The target is an NADPH-dependent FMN reductase-like domain-containing protein from bacteria.

Target sequence: MSKKIVVITGSPRKNGNSLAMTKAFINAAKERGHSITVFDATSLNVDGCNACETCFKSGKACSFDDDFNSIAPAILKADTIIYTMPVYWYSIPAKIKAVIDKTFPFYLDGENVTGKGCGLICCCAEDDMSVMDGVRIPIERTAALLKWHMVGEVLITGVQNEGDIEKTDGCKQAAALAEKI

Starting minibinder sequence: VEIRRASLRRENGKVIIVVEEDDGDEDTVVRPADPDDPDAEEDAIEFFYELFDDDGDLTLDELRELLR

The predicted pose of the binder on its target:
């Protein structure tokens, strides 16, 4: 059955290692007949949550004039949300973290987002899986709070330069993730 | 898979590219349309192409033509 997949990218580098895996995921998902919507968090103007608790009172997910209001309708319609990013300073890159912060309206307002899938595609330069903790754990916990289920995580260490991902099985793992959604 | 429709539009400060396949599935990219960036539309086209091109069925120039 065709599903609606939202992909949120947090890599500013054209041809970067995380985007290469993202392309592999997209190609495999399209082969299965899914529809893909991509939001580039690095270029959209999404600010962190101000904790004002006025979500949805204006008819929009965020009452501020924020690009998250373009993302939120797609999340509501989606079957699965995929976050893709490198690790920056042992954590989620700031621009995609702002998107994650802005999912607060779904928790606060009680809009029904339960039962959605959530996936993670991530790479880092160090050859040490513990570097992923600052990305993996917050994503797993926020997904659980929203009642999303993790469909899989592709976590590739030891890739720094453009093309390094080709020396790994990361793109194969990303394509395999499309089977679980 | 053949492309049934392709469009690029500006809406609410965004560039939105939608490519509808003949089976009814849609692939979409949403990027900012900064007024100070004269390349915003071309950047969005290239971003779409980088992520959605598979097996070279469509060249970047062919995508540009479809989106005019």
């Amino acid at each position: 059955m065709s599903k609606k997949i939202v992909v949120i990218t947090g890599s500013p580098r054209k041809n970067g290692n995380s985007l290469a895996m993202t392309k592999a995921f997209i190609n495999a998902a399209k082969e299965r007949g899914h529809s893909i919507t991509v939001f580039d968090a690095t270029s959209l103007n999404v600010d962190g949550c101000n904790a004002c608790e006025t979500c949805f009172k204006s008819g929009k997910a965020c009452s501020f004039d924020d690009d998250f209001n373009s993302i939120a309708p797609a999340i509501l319609k989606a079957d699965t949300i995929i976050y893709t990013m490198p690790v920056y300073w042992y954590s989620i890159p700031a621009k995609i973290k702002a998107v994650i912060d802005k999912t607060f309206p779904f928790y606060l307002d009680g809009e029904n987002v339960t039962g959605k899938g959530c996936g993670l595609i991530c790479c880092c330069a160090e050859d040490d899986m513990s570097v992923m903790d600052g990305v993996r754990i917050p994503i797993e916990r926020t997904a659980a709070l929203l009642k999303w289920h993790m469909v899989g995580e592709v976590l590739i260490t030891g890739v720094q330069n453009e093309g390094d991902i080709e020396k790994t099985d990361g793109c194969k793992q990303a394509a395999a993730l499309a089977e679980k959604i | 898979v053949e492309i049934r429709r392709a469009s690029l539009r500006r809406e609410n400060g965004k560039v939105i590219i939608v490519v509808e396949e003949d089976d009814g599935d849609e692939d979409t990219v949403v990027r900012p349309a900064d007024p100070d960036d004269p390349d915003a539309e071309e950047d969005a086209i290239e971003f779409f192409y980088e992520l959605f091109d598979d097996d070279g069925d469509l060249t970047l120039d062919e995508l540009r033509e479809l989106l005019r």

All structures and binding outcomes here are computed predictions, so experiments might show something different.

## Candidate 1

Q: The starting design is the first template, the best design so far. Its Arg31 forms a salt bridge with target Asp40, and its Leu51 rests against target Thr22, Ile26 and Val38. What would you expect from Arg31Asn+Leu51Gln?

A: Expect weaker binding, with no reliable bound structure. Losing the charge pair or putting a polar amide on a hydrophobic patch could be responsible.

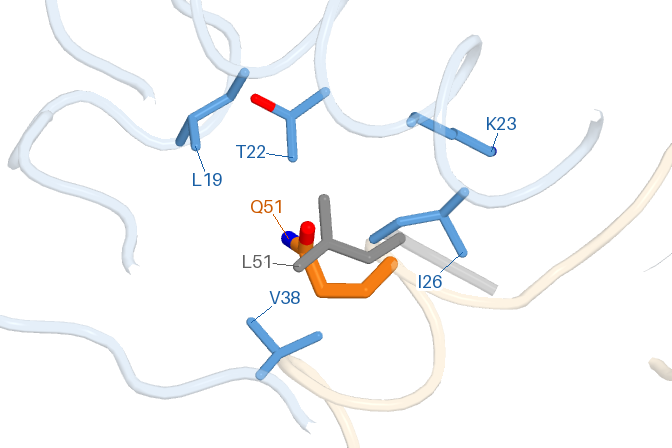
Leu51Gln is shown near target Thr22, Ile26 and Val38, with the old side chain gray, the new one orange and target residues blue. Throughout, dashed lines are the polar contacts of just the one model drawn; a bond that most other predictions lack is treated as absent in the text.

## Candidate 2

Q: Binder Pro32, in strand 3, lies against target Ser43 and Leu44, while the backbone of helix residue Glu50 hydrogen-bonds to target Lys23. How would you characterise the effect of Pro32Val+Glu50Gln?

A: Very unfavourable: predicted binding suffers greatly. No dependable complex emerges, so contacts cannot show which replacement is at fault.

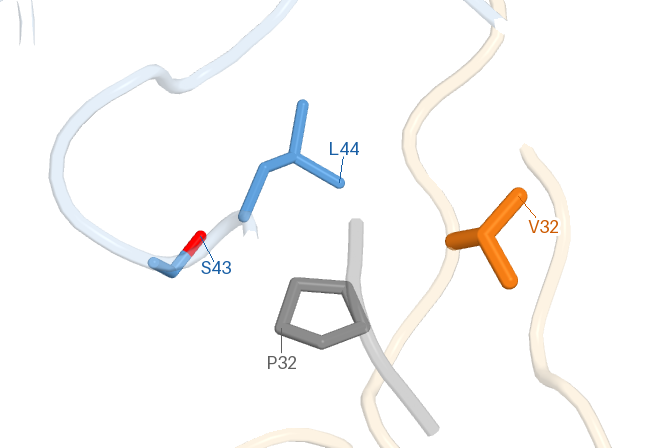
Pro32Val is overlaid on the template's pose beside target Ser43 and Leu44.

## Candidate 3

Q: Binder Asp25, in strand 3, hydrogen-bonds to target Ser2 and touches Gly33. Phe47, in the binder's helix, covers target Val38 and Asp40. What's Asp25Asn+Phe47Arg likely to do to binding?

A: Likely diminish it sharply, as modelled, leaving the binder's placement uncertain. Burying a charge near target Val38 may be costly, though neither replacement is tried alone.

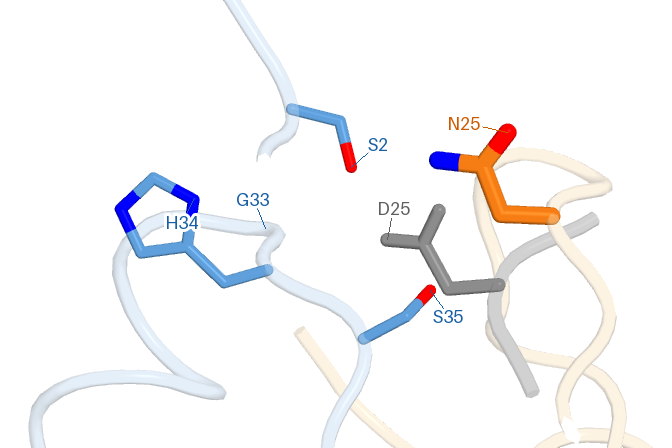
Asp25Asn is overlaid on the template's pose near target Ser2, Gly33, His34 and Ser35.

## Candidate 4

Q: Binder Phe47 meets target Val38 and Asp40, and the backbone of loop residue Asp53 hydrogen-bonds to target Lys23. What would you expect from Phe47Gln+Asp53Glu?

A: Expect roughly unchanged binding, and the template stays. Gln47 only grazes target Asp40, Glu53 forms a salt bridge with target Lys30, and binder Asp54 no longer sits near the like charge of target Glu31. Either the ring is dispensable or better electrostatics offset its loss.

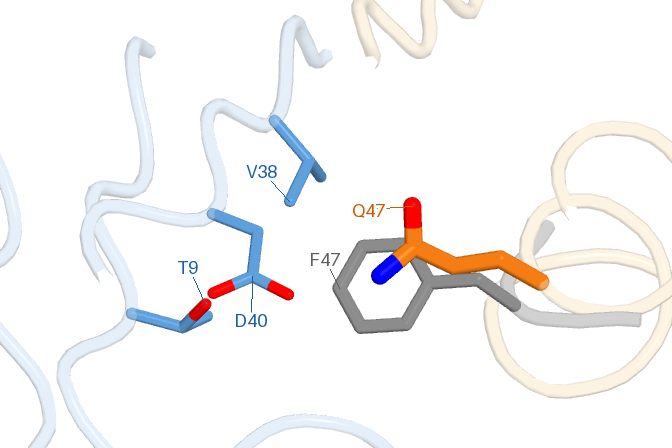
Phe47Gln is shown with target Thr9, Val38 and Asp40.

## Candidate 5

Q: In strand 3, binder Asp27 forms a salt bridge with target Lys30 and hydrogen-bonds to the Ile36 backbone. Binder Val30 pairs backbones with target Val38 and touches Phe39. How would you characterise Asp27Phe+Val30Tyr?

A: Unfavourable: predicted binding suffers, and no convincing docked arrangement appears. Either large ring might disturb the pairing between binder and target strands.

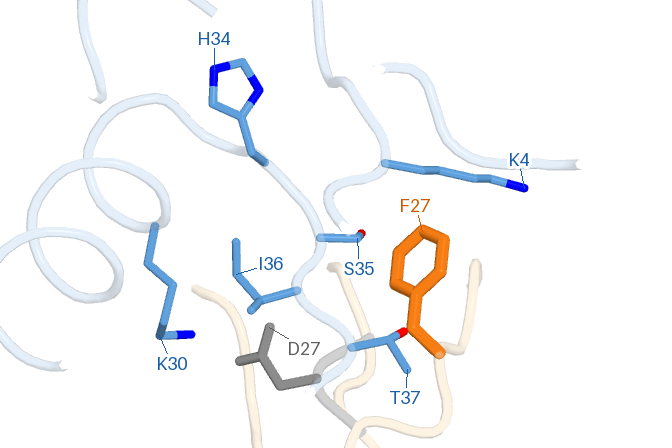
Asp27Phe is overlaid on the template's pose near target Lys30, Ser35 and Ile36.

## Candidate 6

Q: Binder Arg31, in strand 3, pairs its charge with target Asp40. What's Arg31Asn alone likely to do to binding?

A: Likely nothing much, according to the prediction, and it is not kept. Asn31 just brushes target Leu44, so the salt bridge appears expendable here. This points to Leu51Gln as the probable cause of candidate 1's decline.

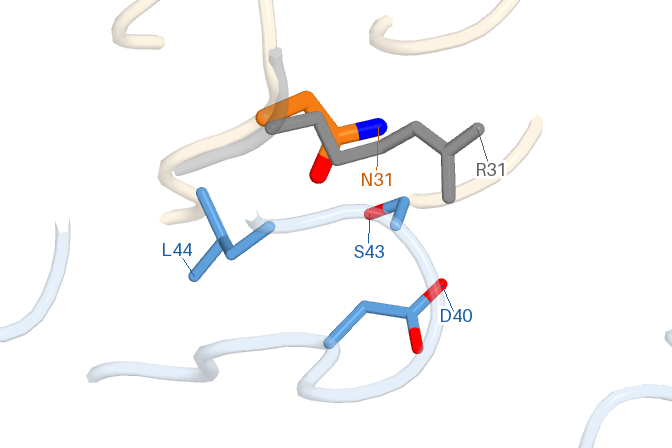
Arg31Asn is shown with target Asp40, Ser43 and Leu44.

## Candidate 7

Q: Binder Asp25 contacts target Ser2 and Gly33, while loop residue Asp54 leans on target Asn27, close to the negative Glu31. What would you expect from Asp25Tyr+Asp54Thr?

A: Expect weaker binding, without a trustworthy structure to explain it. Removing a repulsive charge should in principle help, so tyrosine's bulk beside the target loop is a tentative suspect.

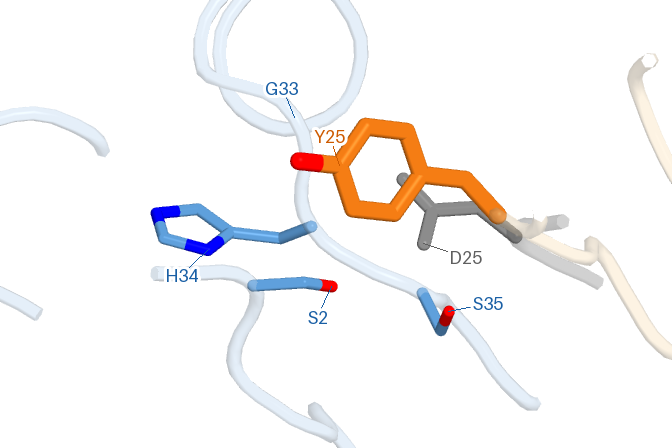
Asp25Tyr is shown with target Ser2, Gly33, His34 and Ser35.

## Candidate 8

Q: Phe52, ending the binder's helix, nestles among target Ile26, Lys30, Ile36 and Val38. The binder's Asp53 backbone bonds to target Lys23. How would you characterise Phe52Ala+Asp53Asn?

A: Strongly unfavourable: computed binding falls steeply, and the binder finds no settled position. Alanine probably leaves a hydrophobic patch unfilled, although Asp53Asn may contribute.

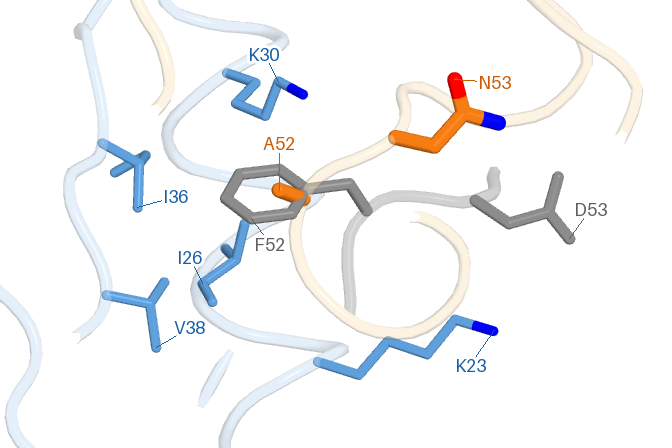
Phe52Ala+Asp53Asn is shown with target Lys23, Ile26, Lys30, Ile36 and Val38.

## Candidate 9

Q: Binder Asp27 engages target Lys30 and the Ile36 backbone, and binder Glu50 bonds through its backbone to target Lys23. What's Asp27Leu+Glu50Ala likely to do to binding?

A: Likely very little, as modelled, so the template stands. Leu27 settles against target Ile26 and Ile36, which binder Phe52 gives up, and Ala50 touches target Lys14. Elsewhere, hydrogen bonds form to target Ser43 and Ser70, while binder Glu26 loses its backbone pairing with target Ile36. Gains and losses seem to cancel.

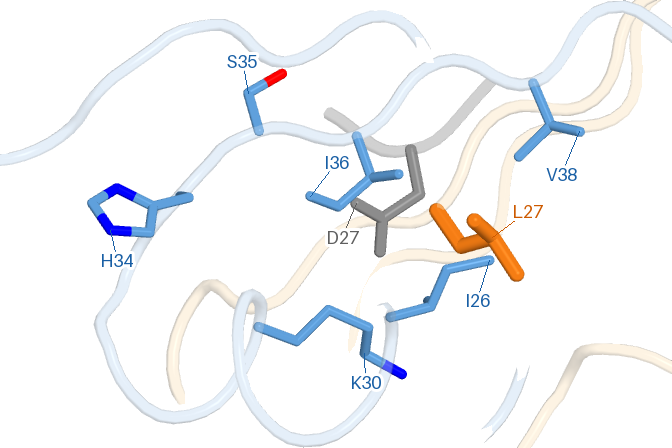
Asp27Leu is shown with target Ile26, Lys30, Ile36 and Val38.

## Candidate 10

Q: Binder Val30 pairs backbones with target Val38 and sits against Phe39. What would you expect from Val30Tyr alone?

A: Expect much weaker binding, with no credible complex. Tyrosine is probably too large to let the strands stay paired. This replacement could account for candidate 5's decline without any harm from Asp27Phe.

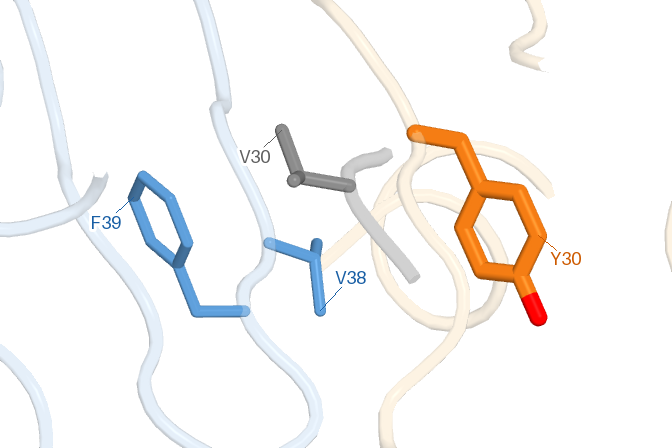
Val30Tyr is overlaid on the template's pose beside target Val38 and Phe39.

## Candidate 11

Q: Binder Phe52 occupies the patch formed by target Ile26, Lys30, Ile36 and Val38. How would you characterise Phe52Tyr?

A: Very unfavourable: predicted binding suffers badly, and the bound geometry becomes uncertain. The only addition is a hydroxyl, which may lack room or a hydrogen-bond partner in this largely nonpolar site.

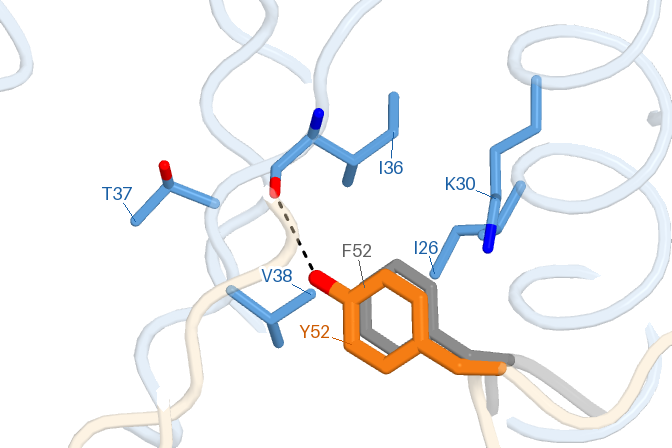
Phe52Tyr is shown with target Ile26, Lys30, Ile36 and Val38.

## Candidate 12

Q: Val1, at the binder's N-terminus, has no lasting target contact, and the binder's Asp53 backbone bonds to target Lys23. What's Val1Arg+Asp53Ser likely to do to binding?

A: Likely enhance it, by prediction, and this becomes the template. Ser53 hydrogen-bonds to target Lys23, Arg1 has no consistent partner here, and binder Asp54 is no longer close to target Glu31. Reduced repulsion from this very acidic binder may help, but the credit cannot be divided.

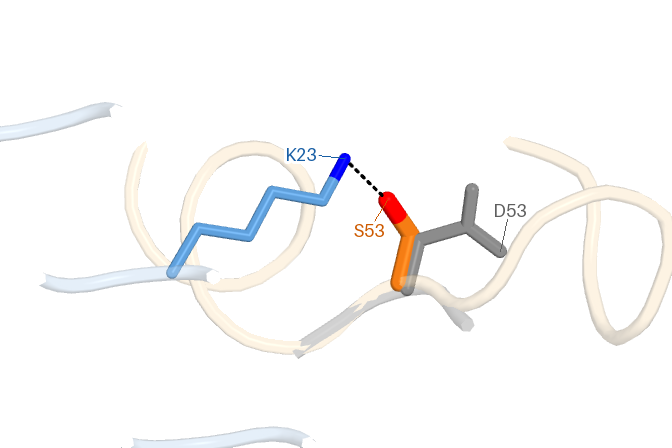
Asp53Ser is shown with target Lys23.

## Candidate 13

Q: Binder Lys14, in strand 2, touches target Leu44 and forms a salt bridge with Asp67. What would you expect from Lys14Gln?

A: Expect about the same binding, and the template keeps lysine. Gln14 hydrogen-bonds to target Ser70, while binder Arg1 comes near the like-charged target Lys30. One polar contact apparently substitutes for another.

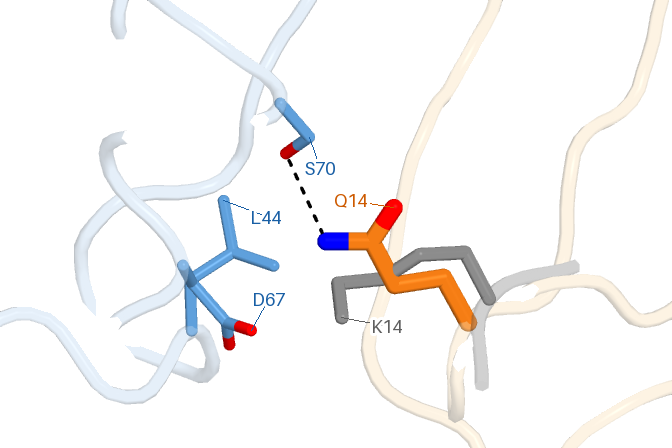
Lys14Gln is shown with target Leu44, Asp67 and Ser70.

## Candidate 14

Q: Binder Phe47 lies over target Val38 and Asp40. How would you characterise Phe47Ile?

A: Unfavourable: modelled binding suffers. Ile47 makes only glancing contact with target Pro12, binder Leu51 loses target Thr22, and binder Ser53 loses its bond to target Lys23. Since glutamine is tolerated in candidate 4, albeit with a second replacement, isoleucine's branched shape may matter more than the missing ring.

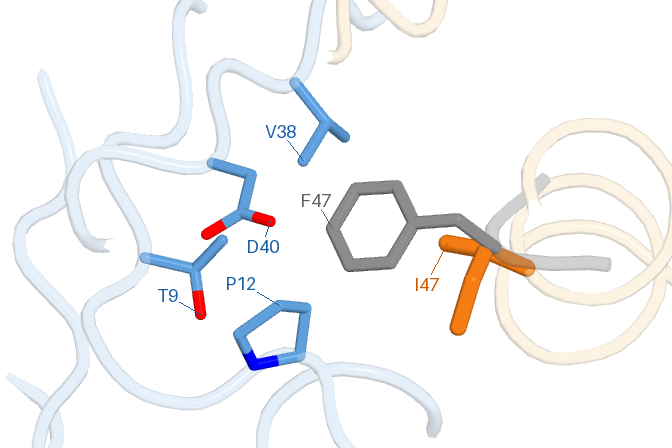
Phe47Ile is shown with target Thr9, Pro12, Val38 and Asp40.

## Candidate 15

Q: In the current template, binder Asp25 hydrogen-bonds to target Ser35. What's Asp25Ser likely to do to binding?

A: Likely enhance it greatly, as computed, making this the new template. Ser25 only skims target Gly33, His34 and Ser35, and the binder loses contacts elsewhere with target Thr22, Lys23 and Ile36, so contacts do not explain the gain. Perhaps a small, neutral residue sheds water more cheaply beside this loop. The larger asparagine and tyrosine appear only in pairs, which limits comparison.

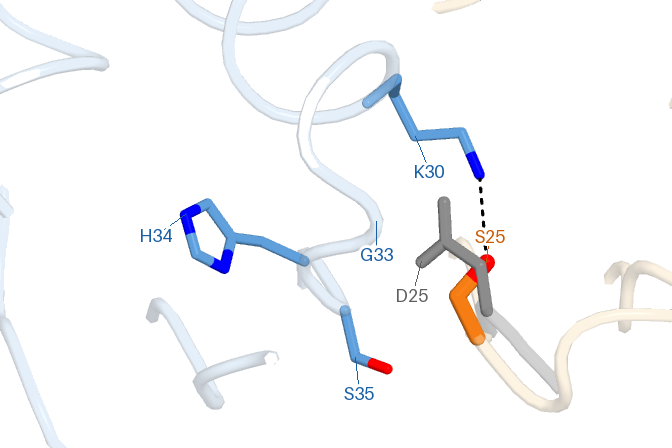
Asp25Ser is shown with target Lys30, Gly33, His34 and Ser35.

## Candidate 16

Q: Binder Arg1 now hydrogen-bonds to the backbone of target Lys30, near its positive charge. In strand 3, the binder's Glu26 backbone bonds to target Ser35 and Ile36. What would you expect from Arg1Tyr+Glu26Gly?

A: Expect far weaker binding. Tyr1 has no stable target contact, while Gly26 retains the backbone bonds. Flexible glycine may destabilise the strand, or the loss of arginine may matter.

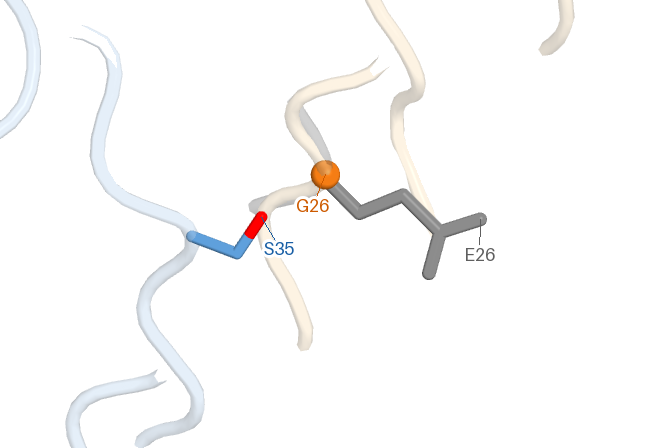
Glu26Gly is shown with target Ser35.

## Candidate 17

Q: Binder Asp27 forms a salt bridge with target Lys30, and binder Pro32 rests on target Ser43 and Leu44. How would you characterise Asp27Phe+Pro32Asn?

A: Favourable: predicted binding improves, and both replacements enter the template. Phe27 covers target Ile26, Ile36 and Val38, taking over the isoleucines from binder Phe52, while the Asn32 backbone hydrogen-bonds to target Ser43. Binder Val29 reaches target Val38, and binder Lys14 reaches target Ser70.

Added hydrophobic burial plausibly outweighs the lost salt bridges from binder Asp27 and Glu21 to target Lys30, and the smaller leucine of candidate 9 may bury less. Neither replacement is isolated, however.

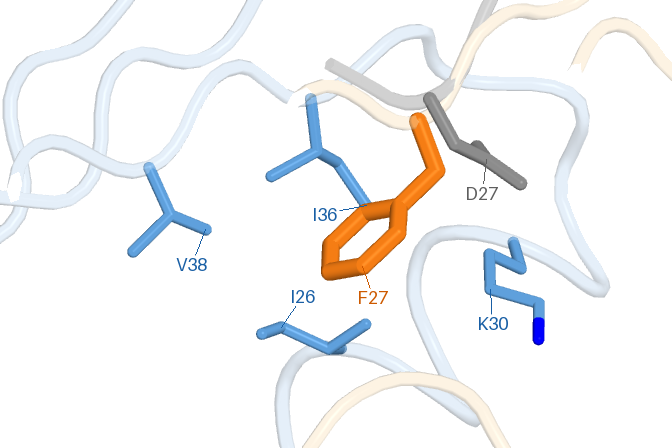
Asp27Phe is shown with target Ile26, Lys30, Ile36 and Val38.

## Candidate 18

Q: Binder Arg31 touches target Ser43 and forms a salt bridge with Asp40, while the binder's Ser53 backbone bonds to target Lys23. What's Arg31Ala+Ser53Asp likely to do to binding?

A: Likely diminish it, by prediction, so neither is kept. Ala31 scarcely reaches target Ser43 and Leu44, and Asp53 only grazes target Lys23, Asn27 and Lys30. Candidates 6 and 12 cast suspicion on the restored negative charge, though arginine could matter more in this template.

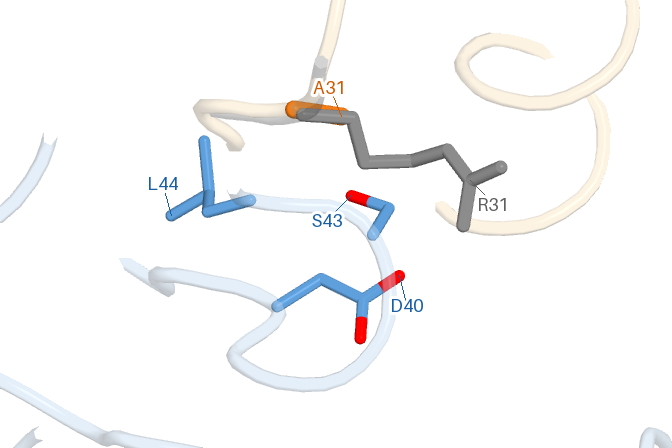
Arg31Ala is shown with target Asp40, Ser43 and Leu44.

## What the target wants

The best design overall is candidate 17, carrying Val1Arg+Asp25Ser+Asp27Phe+Pro32Asn+Asp53Ser. It is predicted to bind far better than the start, through a confidently modelled interface.

Final sequence: REIRRASLRRENGKVIIVVEEDDGSEFTVVRNADPDDPDAEEDAIEFFYELFSDDGDLTLDELRELLR

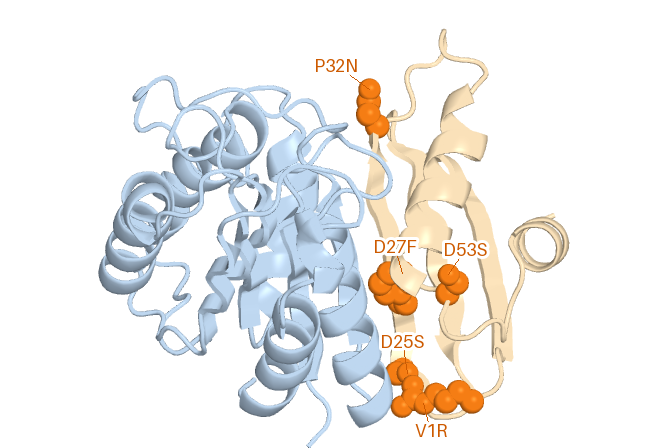
The whole final complex shows the target in pale blue, the binder in pale orange and side chains that differ from the start as orange spheres.

The predictions favour a binder strand whose residues 26, 28 and 30 bond through their backbones along target Ser35 to Asp40. They support compact valine over tyrosine at binder position 30 and, less certainly, avoiding glycine at 26. Small, neutral serine at 25 gives the clearest individual gain.

They also favour hydrophobic cover for target Ile26, Ile36, Val38 and their surroundings, supplied by binder Phe27, Val29, Phe47 and Leu51, with Phe52 against target Lys30. Tyrosine at binder position 52 and isoleucine at 47 are disfavoured. Paired replacements add cautions against glutamine at 51, alanine at 52 and arginine at 47.

Around this core, the predictions lean towards binder Arg1 and the neutral polar Asn32 and Ser53, though each arrives with a partner. The salt bridges from binder Lys14 and Arg31 appear individually replaceable, suggesting that strand pairing and well-fitted nonpolar side chains deserve priority.